# Reshaping an antibody against a mycobacterial UbiC-associated domain

The target, a UbiC transcription regulator-associated domain-containing protein from Mycobacterium sp. ACS1612: MRGGEVRRDTLVVPSGLHPDEVLALAERRAQSQVASDEVVSFVYLHGSRPADSVGAERIWRFSYRVTPRDDT

The starting antibody Fv: VH: QVQLQESGPGLVKPSETLSLTCTVSGGSISDNQWSWIRQPPGKGLEWIGYIDYEGITIYNPSLRSRVTISVDTSKNQFSLKLSSVTAADTAVYYCARATLIKKTLTMLIHIWGQGTMVTVSS VL: DIQMTQSPSSLSASVGDRVTITCQASQDISGIINWYQQKPGKAPKLLIYDAKNLETGVPSRFSGSGSGTDFTFTISSLQPEDIATYYCQQARSQRSTFGLGTKVDIK

In silico complex, binder last:
Amino acid sequence: MRGGEVRRDTLVVPSGLHPDEVLALAERRAQSQVASDEVVSFVYLHGSRPADSVGAERIWRFSYRVTPRDDT
Amino acid sequence: QVQLQESGPGLVKPSETLSLTCTVSGGSISDNQWSWIRQPPGKGLEWIGYIDYEGITIYNPSLRSRVTISVDTSKNQFSLKLSSVTAADTAVYYCARATLIKKTLTMLIHIWGQGTMVTVSS
Amino acid sequence: DIQMTQSPSSLSASVGDRVTITCQASQDISGIINWYQQKPGKAPKLLIYDAKNLETGVPSRFSGSGSGTDFTFTISSLQPEDIATYYCQQARSQRSTFGLGTKVDIK
């Protein structure tokens, strides 16, 4: 896929985090998934659900855009 | 066609809470996201935050401790509350609809309300 | 925080002139820059998104280009109805920031 590829992933985090905190974690996870010549841009949170019946953790769905690193 | 209209008091005293409502017509508020943006007189635009159809809120970090954005689906409205206001919060406040183009993951602010001036003065 | 340095702050040109406005980002924004037009007393209107894509219904005299940190907005032939203030916006993150604007006027 050419630059501007959209990818999706999930993140399991403690319940009670603010969406801003979840967004920051999602950005870090997305950055860990890309090649050294790629840049993560624009990360979007879709929603969450309990990870299990206990509800101590939540599974968040998110999407992110990947573009080639622009050196010039 | 989707239209947005801001409403609320035009004058707010320092230390009080600024409260605005945006009424959505010609479309459902169960759509993408709903944003607040402000513009101090003679200055540029400042994004405040948004709320999406699932109730997820993302706020400008510089305002986060004072901002609440909420939705009332039964009235097809969303609202802004900004607490502990000062003269620096004097601005035209716009509500807006952001559309997410899923294929490219592009967020575009196409539809804006007409704006409402809020003055913070003692 | 990504700062957007927009220039010039104002300009005057004649009908038919080519007008160029620039924005420089404090860091690479991956081409995720939008351009808005705001006429006096009105809300901003999106013209160009992701550096060079025209929004639906926007006249072709408006265009955008650039990459990395340096971006350009061009009106190929200025019309009387283009009197407005123009803003760039980086949208690389959801915590986007705007330039301070460029006021465009007719000589």

The site spans the target's strand residues V40 to G47 and W60 to R65, together with V6, loop residue H18 and a helix bearing P19, D20, L23 and E27. Antibody residues are marked heavy or light and numbered sequentially along each chain.

Every structure and binding verdict here comes from computation, not experiment. Each round modifies the incumbent, the best design so far, and is judged against it.

## Heavy I58->F and light A91->Q

Problem: Heavy I58, in CDR-H2, rests on the target's P19 and L23, while light A91, in CDR-L3, grazes target F42. What happens when both grow?

Solution: Predicted affinity is much higher, and both replacements enter the incumbent. Heavy F58 adds target D20 to its packing, while light Q91 still only grazes F42. New hydrogen bonds reach target Y44 and L45, though one to R65 is lost. A broad ring plausibly covers the helix better, but neither replacement can take sole credit.

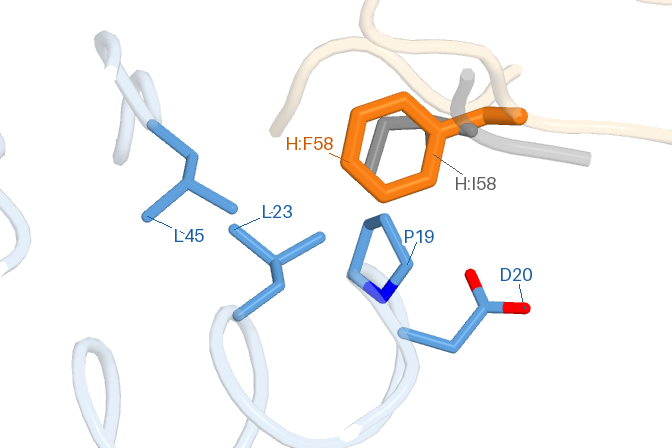
Heavy I58->F beside target P19, D20, L23 and L45, with the old side chain gray, the new one orange and target residues blue. Only one of the repeated predictions is pictured each time, with dashes for its possible hydrogen bonds; the text counts only contacts that most of the models share.

## Light Q91->Y

Problem: Light Q91 hardly meets target F42. Would an aromatic partner suit that ring?

Solution: The incumbent stays, since predicted affinity is lower. Light Y91 does pack against F42, so the contacts leave the decline unexplained.

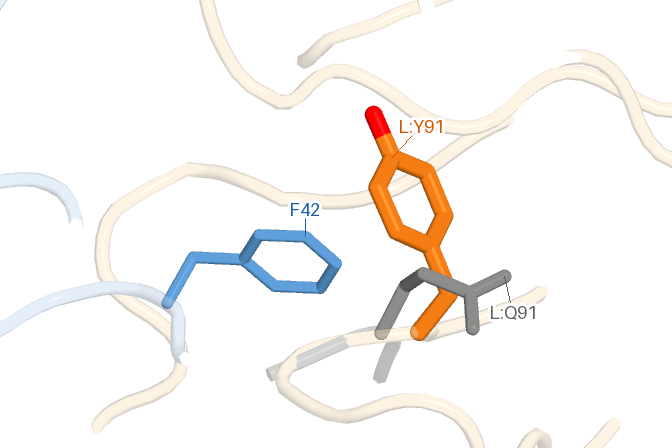
Light Q91->Y beside target F42.

## Light I32->F

Problem: Light I32, in CDR-L1, lies against target S41. How does a larger hydrophobe fare?

Solution: Predicted affinity is lower, and isoleucine remains. Light F32 reaches both S41 and F42, while light S93 loses its packing on target L23. The ring may be too bulky for this spot.

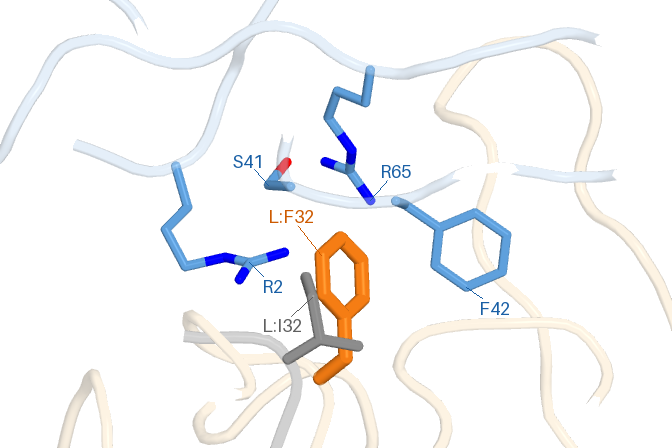
Light I32->F with target R2, S41, F42 and R65.

## Light D50->L and light R92->L

Problem: Light D50, in CDR-L2, forms a salt bridge with target R65. Light R92, in CDR-L3, hydrogen-bonds to the backbone of target V40 and V43. Can leucines serve here?

Solution: The pair gives lower predicted affinity and is dropped. Light L50 finds no lasting contact. Light L92 packs on S41 and keeps the main-chain bond to V43, but loses the bond to V40. Either missing polar interaction could be responsible.

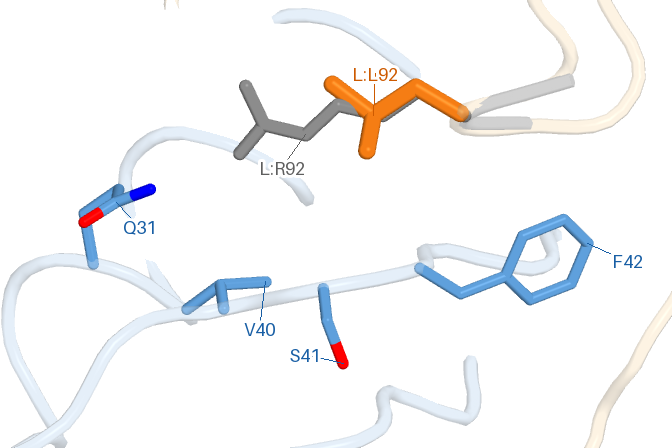
Light R92->L with target Q31, V40, S41 and F42.

## Light I32->N

Problem: Light I32 still leans on target S41. What does an amide of similar size do?

Solution: Predicted affinity is higher, and light N32 joins the incumbent. It hydrogen-bonds to the S41 backbone and to target R65. Heavy T104 regains a backbone bond to R65, while light D50 loses its salt bridge. Asparagine probably succeeds by satisfying polar groups that isoleucine and phenylalanine cannot.

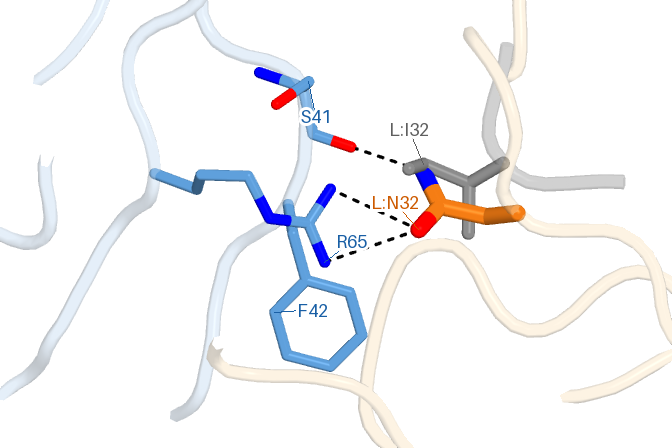
Light I32->N with target S41, F42 and R65.

## Light G31->T

Problem: Light G31, in CDR-L1, has no persistent contact with the target. Does adding a side chain matter?

Solution: Predicted affinity is essentially unchanged, so glycine stays. Light T31 only brushes target R65, apparently too lightly to count.

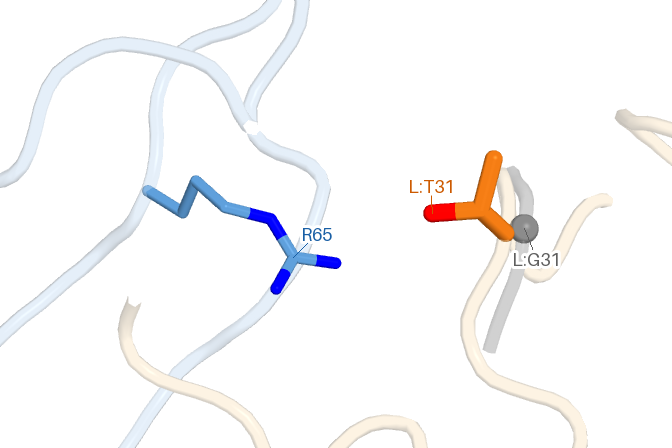
Light G31->T near target R65.

## Heavy I56->F

Problem: Heavy I56, in CDR-H2, nestles against target P19, G47 and W60. What follows from putting a ring there?

Solution: The incumbent holds, with predicted affinity about level. The antibody shifts, and heavy F56 lies against target G47, S48, R49, I59 and R61. New hydrogen bonds form to H46, S48 and R49, but heavy F58 leaves D20 and L23. Gains and losses seem to cancel.

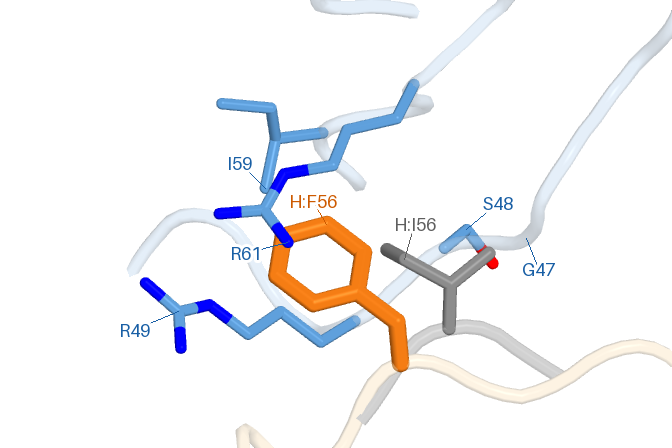
Heavy I56->F with target G47, S48, R49, I59 and R61, the old binder overlaid on the new pose.

## Heavy L105->P

Problem: Heavy L105, in CDR-H3, packs against target V6, F42, S63, Y64 and R65, and makes a backbone hydrogen bond to R65. How does proline compare?

Solution: Predicted affinity is lower, and leucine is kept. Heavy P105 loses S63, Y64 and the hydrogen bond. Its compact ring probably fills less of this patch, and proline has no backbone NH to donate.

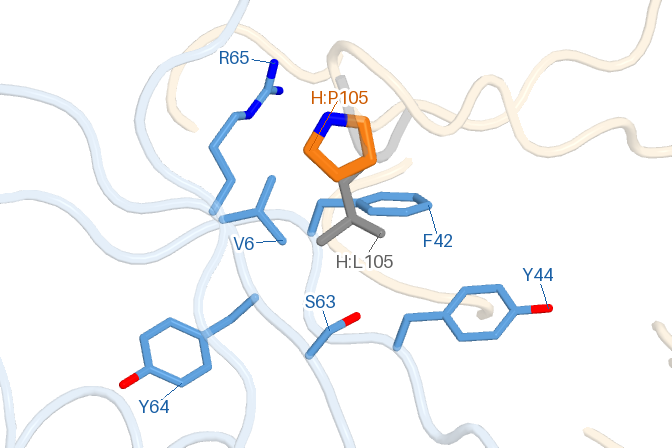
Heavy L105->P with target V6, F42, Y44, S63, Y64 and R65.

## Heavy T57->R

Problem: Heavy T57, in CDR-H2, just skims target P19. Does a long, charged side chain alter the picture?

Solution: Predicted affinity hardly moves, and the replacement is set aside. Heavy R57 likewise skims P19 and finds no salt bridge, suggesting that this side chain lies outside the working interface.

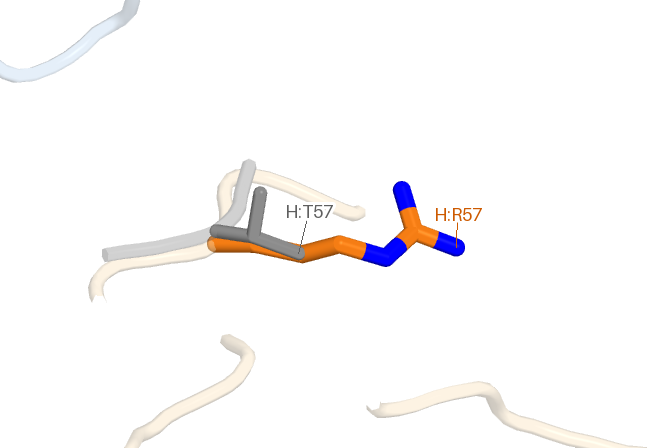
Heavy T57->R, with no target residue near enough to be drawn.

## Heavy L105->H

Problem: Heavy L105 spans the patch from target V6 and F42 to S63, Y64 and R65. What about a polar ring?

Solution: Predicted affinity is similar, leaving the incumbent in place. Heavy H105 preserves that packing and trades the R65 hydrogen bond for one to the F42 backbone. Light N32 also switches its bonding to F42. Filling the space may matter more here than being strictly hydrophobic.

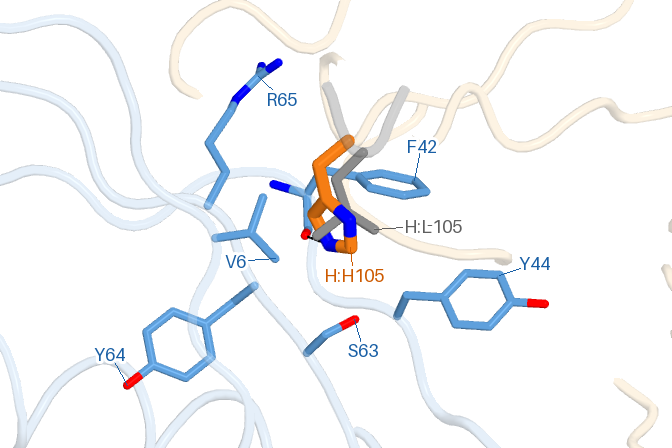
Heavy L105->H with target V6, F42, Y44, S63, Y64 and R65.

## Heavy L105->T

Problem: Heavy L105 keeps its packing around target F42 and its bond to R65. Can threonine stand in?

Solution: Predicted affinity is far lower, so leucine stays. Heavy T105 packs only on F42, and light N32 loses its bond to target S41. The likely cause is reach: histidine covers the patch, proline part of it and threonine very little.

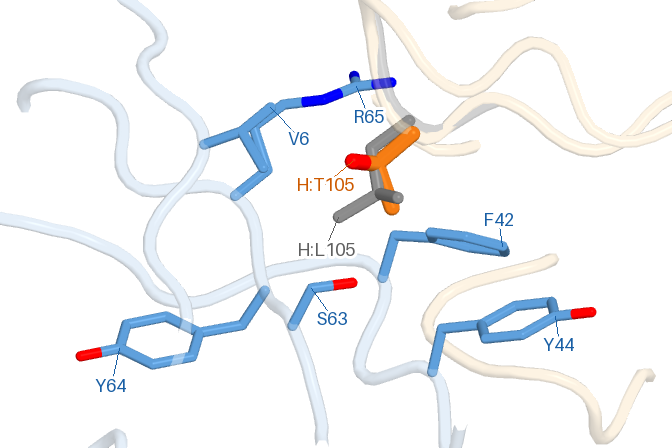
Heavy L105->T with target V6, F42, Y44, S63, Y64 and R65.

## Light S93->M

Problem: Light S93, in CDR-L3, makes only glancing contact with target L23, F42 and V43. What does a longer, nonpolar side chain bring?

Solution: Lower predicted affinity rules it out. Light M93 packs on all of these and on E27, but neighbouring light R92 loses its V40 hydrogen bond and S41 packing. The added bulk may disturb that neighbour at a cost exceeding the gain.

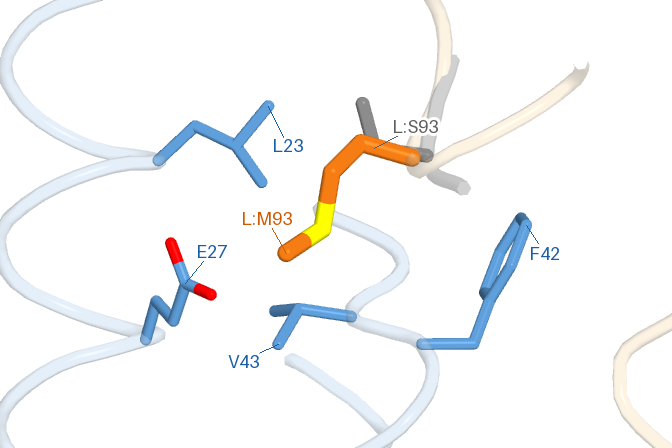
Light S93->M with target L23, E27, F42 and V43.

## Light N32->R

Problem: Light N32 hydrogen-bonds to target R65 and the S41 backbone. How does arginine, another donor, perform?

Solution: Predicted affinity is lower, and asparagine remains. Light R32 packs on F42 and R65 but loses those bonds and sets positive charge beside positive charge. Heavy L105 also loses its bond to R65, although the light D50 salt bridge returns. Repulsion and bulk are both plausible costs.

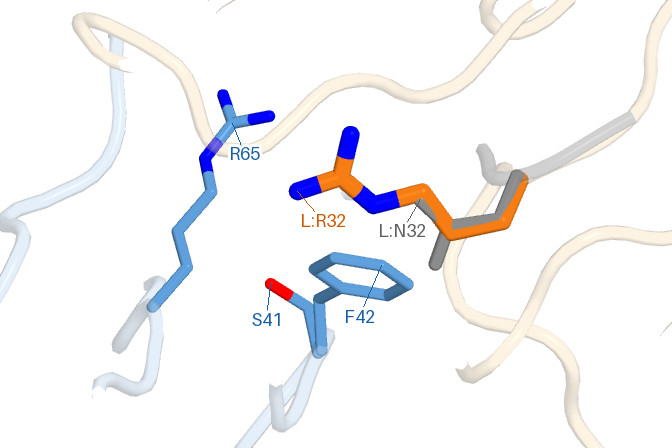
Light N32->R with target S41, F42 and R65.

## Heavy E54->D

Problem: Heavy E54, in CDR-H2, forms a salt bridge with target R61. Does the length of the acid matter?

Solution: Predicted affinity stays about the same, and glutamate is retained. Heavy D54 only grazes G47 and R61. The lost bridge seems to contribute little, perhaps because water competes for those charges.

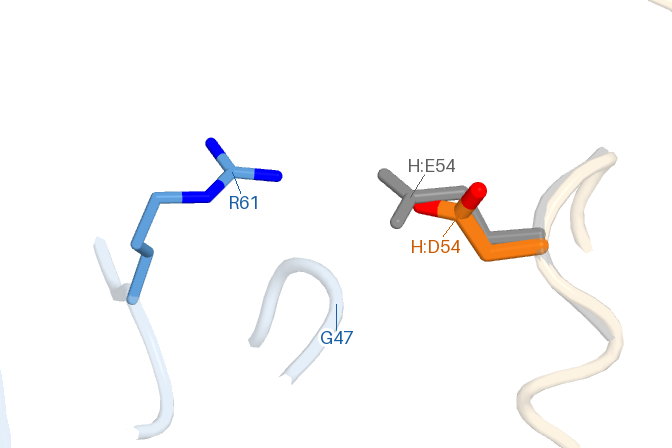
Heavy E54->D with target G47 and R61.

## Heavy D52->N

Problem: Heavy D52, in CDR-H2, is in faint contact with target Y44 and L45. What changes when the acid becomes an amide?

Solution: Predicted affinity is higher, making this the incumbent. Heavy N52 hydrogen-bonds to the backbone of target L45 and H46, and heavy Q33 takes over from heavy Y50 in bonding to Y44. An amide can donate to backbone carbonyls where a carboxylate cannot, which probably explains the gain.

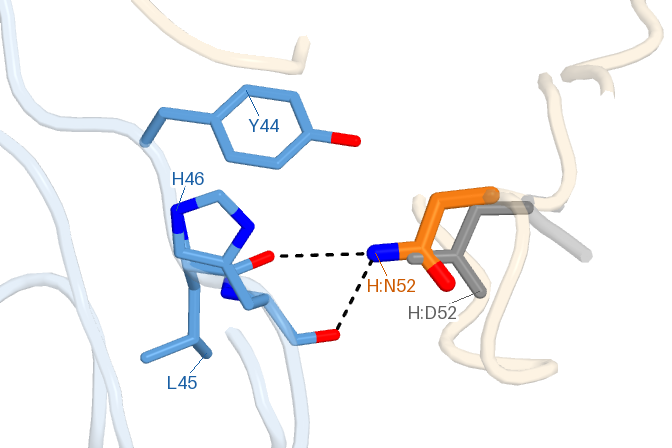
Heavy D52->N with target Y44, L45 and H46.

## The resulting antibody

The best design carries heavy D52->N, heavy I58->F, light I32->N and light A91->Q. Its modelled interface is confident, and its predicted affinity is much higher than the starting antibody's.

Its sequence: VH: QVQLQESGPGLVKPSETLSLTCTVSGGSISDNQWSWIRQPPGKGLEWIGYINYEGITFYNPSLRSRVTISVDTSKNQFSLKLSSVTAADTAVYYCARATLIKKTLTMLIHIWGQGTMVTVSS VL: DIQMTQSPSSLSASVGDRVTITCQASQDISGNINWYQQKPGKAPKLLIYDAKNLETGVPSRFSGSGSGTDFTFTISSLQPEDIATYYCQQQRSQRSTFGLGTKVDIK

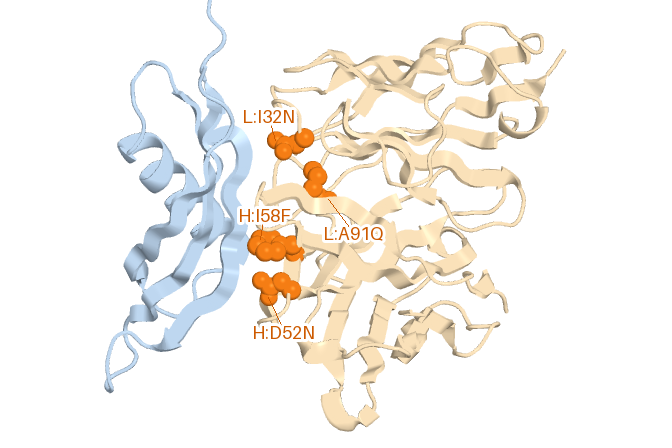
The final complex, with the target pale blue, the antibody pale orange and side chains that differ from the start as orange spheres.

## What this target wants

The predictions favor compact, neutral amides along the target's strands: light N32 at S41 and R65, and heavy N52 at L45 and H46. Light R92 and Q94 supply further hydrogen bonds to the target's backbone.

They also favor a side chain at heavy 105 large enough to cover target V6, F42 and S63 to R65, such as leucine or histidine. Heavy L100 and M107 add packing around target Y44. Heavy I56 and F58 cover the P19 end of the helix, although the benefit of F58 is seen only together with light Q91.

The predictions argue against proline or threonine at heavy 105, phenylalanine or arginine at light 32, tyrosine at light 91, methionine at light 93, and paired leucines at light 50 and 92. Around target F42, extra packing from the light chain repeatedly accompanies lower predicted affinity, so a good chemical match appears to count for more than added bulk.